Fitting a helical minibinder to an ArsR family transcriptional regulator

A protein surface that mixes charged and nonpolar side chains poses a problem of balance. Covering its nonpolar groups is generally favorable, but doing so also strips water from the charges beside them. The site considered here, on an ArsR family transcriptional regulator, was of this kind, with arginines and lysines set among proline, methionine and leucine side chains across a helical region and the adjoining strands.

The target had the sequence: MTAAEPTGDELVEMLAALANPLRLRIVATLAGGRDYVSHLAREIGVSRPLLHMHLRRLEAAGLVTGTLELSDDGKAMKYYEVTGFDLRLTAPALAEAAKTLTRPDPEQGPGSKEHS

The starting design was a minibinder of 70 residues: HFTVDQVYEYMEENVNYLSKELLTAFDDFVDALFELKLAIKLGDEKRTAKFQAIVDDFMAYFKKEFGFDQ

The predicted pose of the binder on its target:
């Protein structure tokens, strides 16, 4: 079974999205099964607007995904679930991810030729 | 161009200062965004027009109220 490794930029976005206690709790709750927004807000203990702000960040980072389902009365029901992401946070894995960062590494260029 | 992402960014940047009235209106706006997306996916032109108008009204209100117009 093969899991795709994130690029350095993707890893940074995923880690930034997870670097919030509420967002970590949201992911942990959804790991137990998909949930709809109103129930999830009660589980987390936050308002629906605040939950939406967090869910947007998590979804942008690829950690959760929203599913639009039409209820019998015609209202859109918003369900969220964790994606199939799998992060390996070890020093070797981080070193590999860092190789794909898009910001130039100032120490990997050609030899210095600066004269002041 | 004023966008939905700018609304979310403003709400996040100012989360500790948002009124309950604004938070309620934002929640309704998000519901309308989801309804609009679903109506478009289903090809329901009547519901698409309905929810597009609701979204447009909130966007215009927000743009004027929070200084995104020039």
């Amino acid at each position: 079974m093969t899991a795709a490794e994130p690029t350095g930029d993707e890893l940074v976005e995923m880690l930034a999205a997870l670097a919030n206690p509420l967002r970590l709790r949201i992911v942990a709750t959804l790991a137990g099964g998909r949930d709809y927004v109103s129930h999830l807000a009660r589980e987390i203990g936050v308002s629906r607007p605040l939950l939406h702000m967090h869910l947007r960040r998590l979804e942008a980072a690829g950690l959760v995904t929203g599913t639009l389902e039409l209820s019998d009365d015609g209202k859109a029901m918003k369900y969220y679930e964790v994606t199939g992401f799998d992060l390996r946070l070890t020093a070797p894995a981080l070193a590999e991810a860092a190789k794909t960062l898009t910001r130039p590494d100032p120490e990997q260029g050609p030899g210095s030729k600066e004269h002041s | 161009h004023f966008t939905v992402d700018q609304v979310y960014e403003y709400m996040e940047e100012n989360v500790n200062y948002l009124s309950k009235e604004l938070l309620t209106a934002f929640d309704d706006f998000v519901d309308a965004l989801f309804e609009l997306k679903l109506a478009i996916k289903l090809g329901d032109e009547k519901r698409t027009a309905k929810f597009q108008a609701i979204v447009d009204d909130f966007m215009a209100y927000f743009k004027k109220e929070f200084g995104f117009d020039q």

All structures and outcomes described here came from structure prediction rather than measurement, and real binding may differ.

In the starting model, helix 1 of the binder lay against target Met53, Arg56 and Arg57. Helix 2 ran past target Arg48, Pro49 and His52 and reached Leu68 and Lys78 on the strands. Each step introduced one or more mutations into the working design, meaning the best design found up to that point, and was judged against it.

1. The first step combined Y8D/M11L/D27Q/L38I. On binder helix 1, Tyr8 had rested against target Arg56, and Met11 against target Met53. On helix 2, Asp27 had formed a salt bridge with target Arg48 and touched Pro49, while Leu38 only grazed target Leu68. Predicted affinity decreased sharply, and the starting design was retained. The variant could not be placed on the target with confidence. Losing an aromatic ring and a charge pair together was a plausible cause, but no single mutation could be blamed.

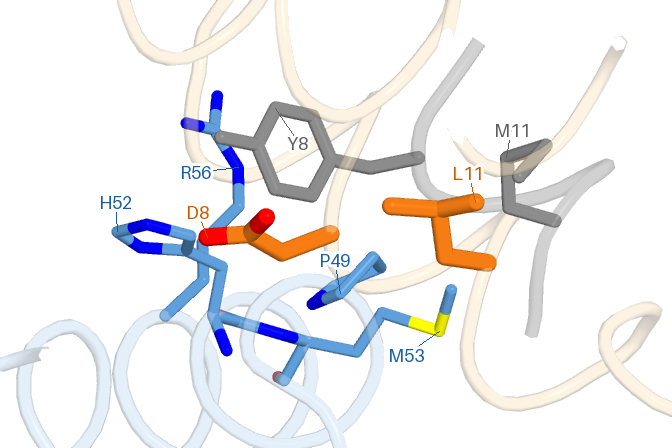
Y8D and M11L are overlaid on the earlier design's pose, with old side chains in gray, new ones in orange, and target Pro49, His52, Met53 and Arg56 in blue. Throughout, dashed lines are the polar contacts of just the one model drawn; some don't hold up in repeat predictions, and the text doesn't count them.

2. The mutation F34W enlarged an aromatic residue on binder helix 2, where Phe34 had lain against target Leu68 and Lys78. The variant was a better predicted binder and became the working design. Trp34 kept those partners and also reached target Gly66, Thr67 and Tyr80. The broader indole ring probably covered more of the strand surface than the phenyl ring could.

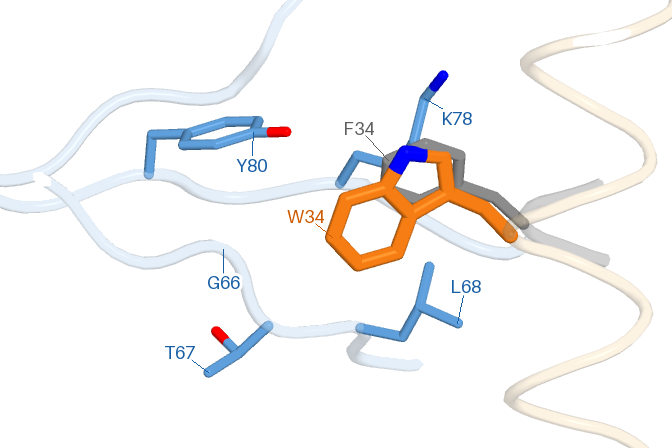
F34W is shown with target Gly66, Thr67, Leu68, Lys78 and Tyr80.

3. Farther along helix 2, K41R replaced a binder lysine that had made no lasting contact with the target. This mutation was predicted to stabilize the complex and was carried forward. Arg41 formed a hydrogen bond to the backbone of target Leu68. Since the charge was unchanged, the gain likely came from the longer reach of arginine and from its guanidinium group, a good donor to backbone carbonyls.

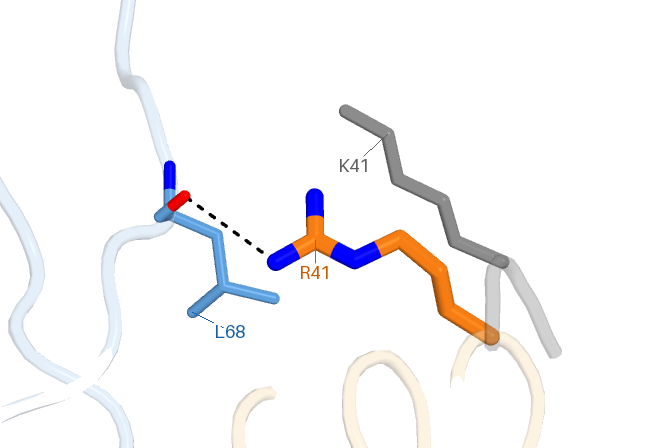
K41R is shown beside target Leu68.

4. In helix 1, E12P put proline in place of binder Glu12, which had contacted target Met53 and Arg57 and formed a salt bridge with the latter. The change was expected to hurt binding severely and was discarded. No reliable bound arrangement emerged. Proline lacks the amide hydrogen needed for helical hydrogen bonding, so it may have distorted the helix as well as removing the charge.

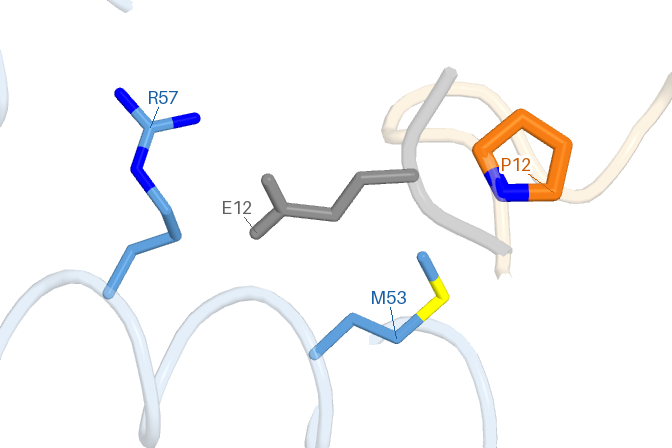
E12P appears with target Met53 and Arg57.

5. The mutation D27Y exchanged an acid on helix 2 for an aromatic ring. Binder Asp27 had sat against target Arg48 and Pro49, pairing its charge with the arginine. The result was a far poorer predicted binder, so Asp27 stayed. The model found no convincing position for the variant. Tyrosine could not replace the salt bridge, and it was probably too bulky for a space that suited a short carboxylate.

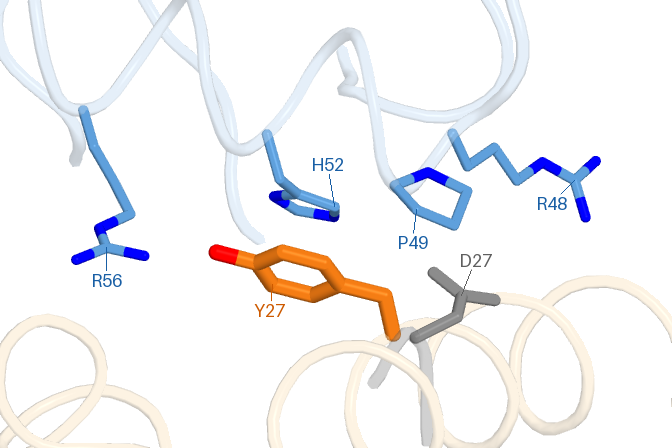
D27Y is drawn among target Arg48, Pro49, His52 and Arg56.

6. With E35G, binder helix 2 lost the side chain of Glu35, which had only brushed target Ala76. Predicted affinity decreased, and the glutamate was kept. Gly35 made no persistent contact with the target. So small a change in contacts hardly explained the result, although the flexibility of glycine may have made the helix less stable.

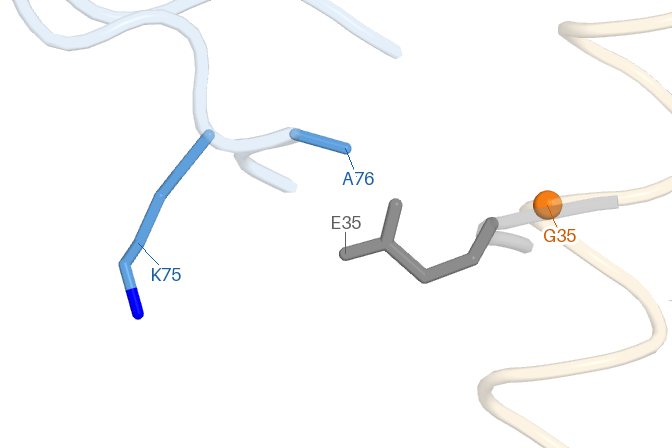
E35G is shown near target Lys75 and Ala76.

7. Binder Val30, on helix 2, had rested on target His52, and V30Y replaced it with a much larger residue. The mutation was predicted to diminish binding greatly and was not adopted. With no dependable model of the complex, new contacts could not be assigned. Valine lay in the midst of the interface, where a tyrosine ring may have had too little room.

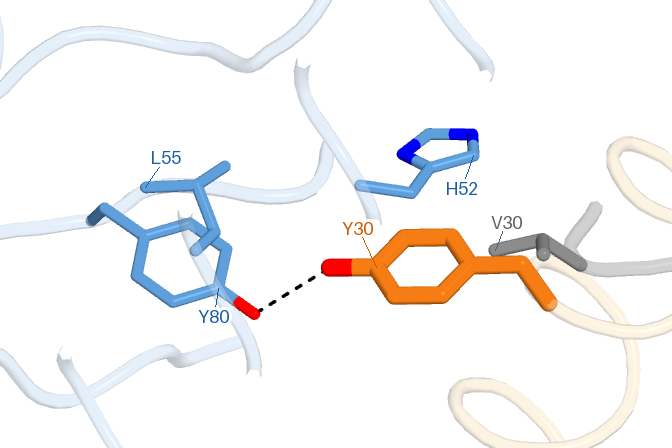
V30Y appears with target His52, Leu55 and Tyr80.

8. The mutation W34K placed a flexible, positive side chain at binder position 34, where tryptophan had covered target Gly66, Thr67, Leu68, Lys78 and Tyr80. A large decrease in predicted affinity followed, and the working design stood. The variant had no well-defined placement on the target. Besides giving up the ring, it would have brought a positive charge close to target Lys78, which suggested repulsion as a cause.

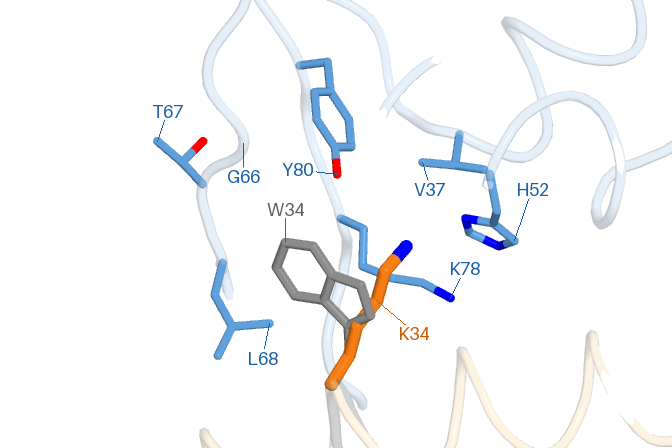
W34K is overlaid on the earlier design's pose, with target Val37, His52, Gly66, Thr67, Leu68, Lys78 and Tyr80.

9. On helix 1, Y8V shortened binder Tyr8, which in the working design lay against target Met53 and Arg56. This change was predicted to destabilize the complex strongly, and tyrosine was retained. The bound position again became uncertain. Valine was probably too short to span the methionine and the flank of the arginine, and its branched side chain is also less favorable in a helix.

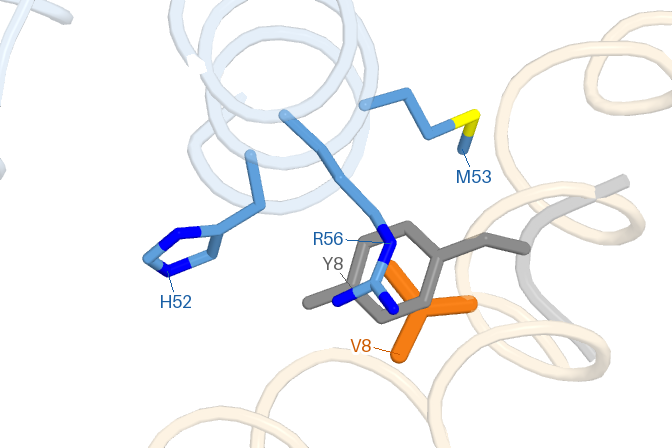
Y8V is superimposed on the earlier design's pose, beside target His52, Met53 and Arg56.

10. The mutation W34D substituted a small acid for binder Trp34, the ring that contacted target Gly66, Thr67, Leu68, Lys78 and Tyr80. Predicted affinity increased, and this variant became the working design. Asp34 touched target Leu68 and Lys78 and formed a salt bridge with the lysine, while binder Asp31 lost its own bridge to that residue. Elsewhere, binder Asp27 gained a hydrogen bond to target His52, and binder Glu35 settled against target Ala76 and hydrogen bonded to its backbone. Together with step 8, this suggested that charge mattered near Lys78. The new charge pair and the adjustments around it apparently outweighed the loss of the ring.

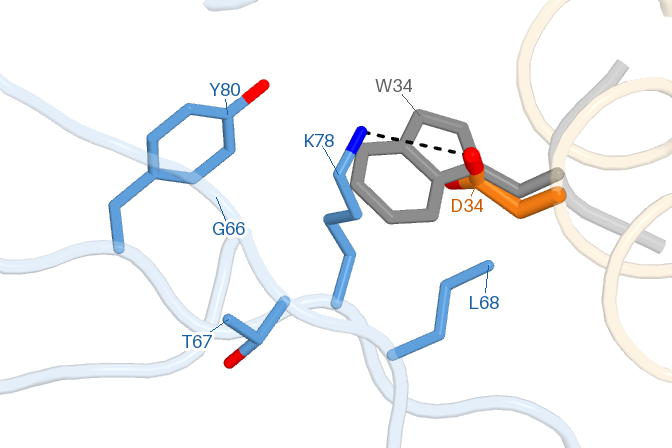
W34D is shown with target Gly66, Thr67, Leu68, Lys78 and Tyr80.

11. The next step combined D34W/K37E/K63A/F66Q. Binder Asp34 had touched target Leu68 and paired with Lys78, and binder Lys37 had lain on Leu68 with its positive charge near that same lysine. Lys63 and Phe66, on binder helix 3, had no stable contact with the target. The combination was predicted to boost binding, and all four mutations were carried forward. The restored Trp34 now contacted target Val37, His52, Leu68 and Lys78, binder Glu37 remained on Leu68, and binder Phe26 gained contact with target His52. Ala63 and Gln66 stayed out of the interface. Reversing the charge at binder position 37 may have relieved repulsion from Lys78 while the ring supplied packing, but the contributions could not be separated.

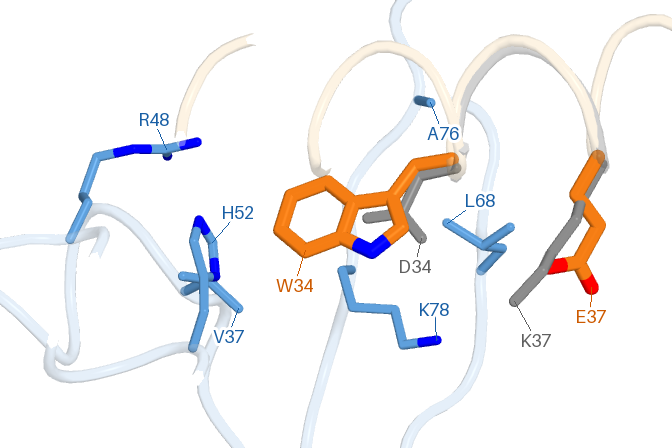
D34W and K37E are drawn with target Val37, Arg48, His52, Leu68, Ala76 and Lys78.

12. Another combination, E12N/D27L/E35Q/L42I, neutralized three binder acids and exchanged a leucine that had no regular target partner. Glu12 had touched target Met53, and Glu35 had touched target Ala76 and bonded to its backbone. Asp27 had held target Arg48 by a salt bridge and His52 by a hydrogen bond, while resting on Pro49. The variant was a much poorer predicted binder and was set aside. It yielded no trustworthy complex. Given step 5, the loss of Asp27 was the leading suspect, though the other mutations may have contributed.

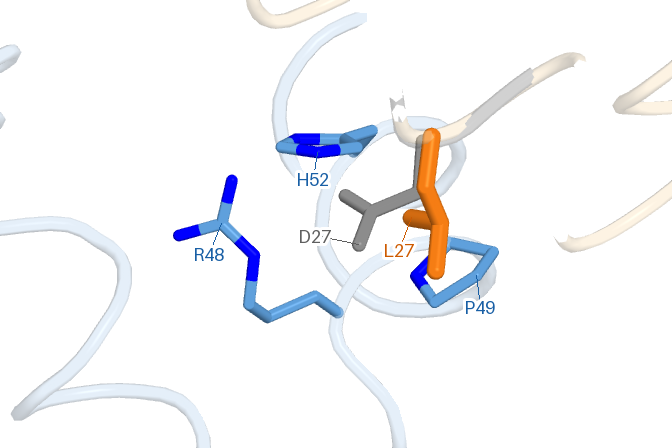
D27L is overlaid on the earlier design's pose, with target Arg48, Pro49 and His52.

13. The single mutation E35N put a shorter, neutral side chain in place of binder Glu35, which had lain against target Ala76 and hydrogen bonded to its backbone. Predicted affinity was essentially unchanged, and the working design kept glutamate. Asn35 made only glancing contact with Ala76, while binder Leu38 gained contact with target Leu68. Either the hydrogen bond was worth little or the new packing made up for it.

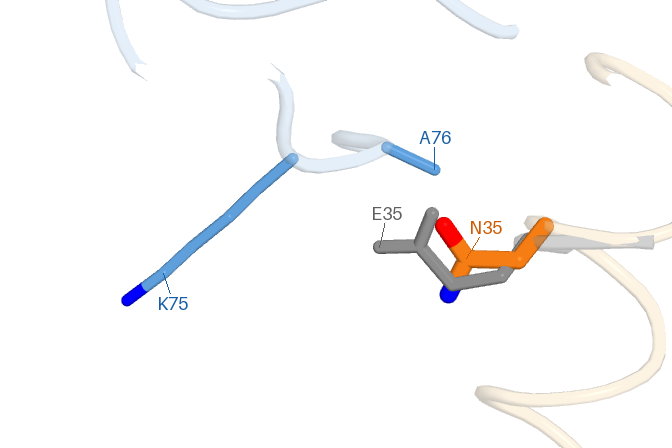
E35N appears beside target Lys75 and Ala76.

14. At the same binder position, E35W introduced a large ring where glutamate had met target Ala76 and its backbone. The mutation was expected to hurt binding badly and was rejected. Trp35 contacted target Leu70, Lys75 and Ala76, but the backbone hydrogen bond was gone and binder Leu38 no longer rested on Ala76. Asparagine had lost that bond without penalty, so bulk was the likelier cause, perhaps by disturbing how the helix sat against the strands. Touching more of the target had not made a better predicted binder.

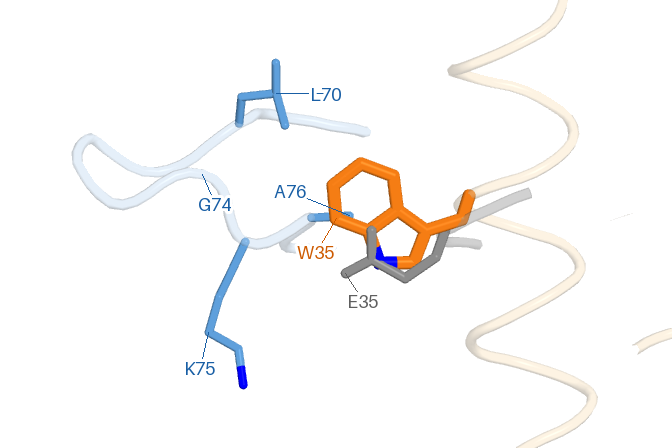
E35W is shown with target Leu70, Gly74, Lys75 and Ala76.

15. In helix 1, E9D shortened binder Glu9, an acid with no consistent target contact. The variant was neither a better nor a poorer predicted binder, and Glu9 remained. Asp9 formed a salt bridge with target Arg56, as did binder Glu12. That arginine already had a partner in binder Asp5, so further charge pairs may have added little beyond the cost of shedding water.

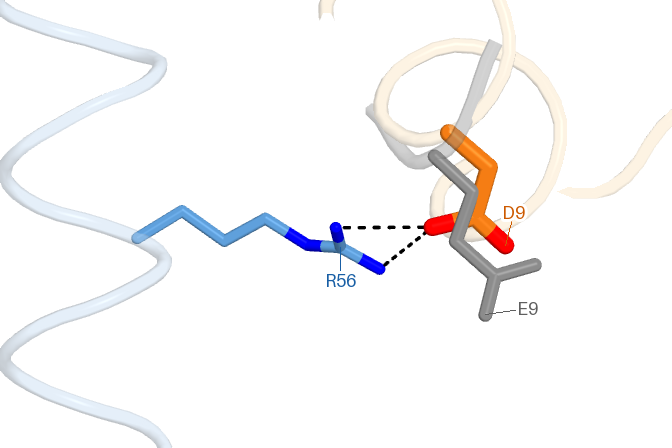
E9D is drawn next to target Arg56.

16. The mutation D5W replaced binder Asp5, near the start of helix 1, which had formed a salt bridge with target Arg56. It was predicted to diminish binding and was not kept. Trp5 scarcely reached the arginine. Although an indole ring can stack on a guanidinium group, here it apparently supplied nothing to match the lost charge pair.

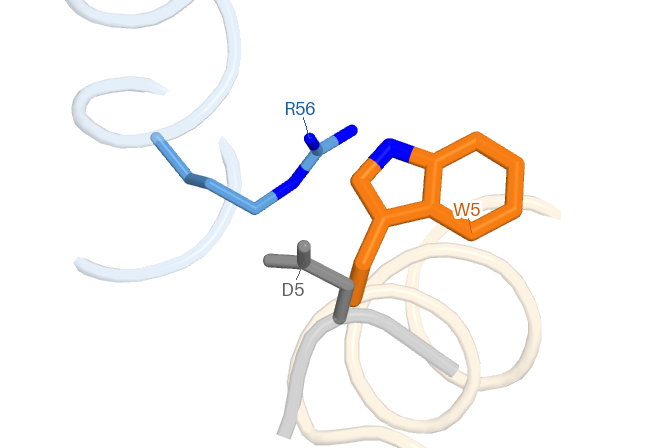
D5W is shown with target Arg56.

The best design overall was the one made in step 11. It differed from the start by F34W/K37E/K41R/K63A/F66Q and was a far better predicted binder, with a confidently modelled interface.

Its sequence was: HFTVDQVYEYMEENVNYLSKELLTAFDDFVDALWELELAIRLGDEKRTAKFQAIVDDFMAYFAKEQGFDQ

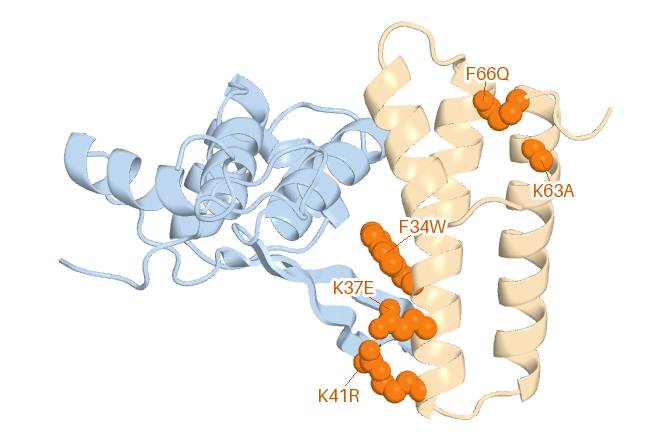
The whole final complex is shown with the target in pale blue, the binder in pale orange, and side chains that differ from the start as orange spheres.

Against the helical part of this target, the predictions favored a binder with close nonpolar packing bordered by acids. Binder Tyr8, Met11, Leu23, Phe26 and Val30 covered the patch formed by target Pro49, His52 and Met53, with a large ring preferred at position 8 and a compact side chain at position 30. A short acid was favored at binder position 27, facing target Arg48 and His52, and at position 5, facing target Arg56. Binder Asp31 also paired with Arg48, though it was never varied.

Against the strands, the predictions favored arginine at binder position 41, reaching the backbone of target Leu68, and either a broad ring or a small acid at position 34. The best combination placed Trp34 together with Glu37, and glutamate or asparagine served about equally at position 35. The changes to avoid, according to the predictions, were a positive charge facing target Lys78, bulky rings at binder positions 5, 27, 30 and 35, and proline or glycine where they were tried within the contacting helices.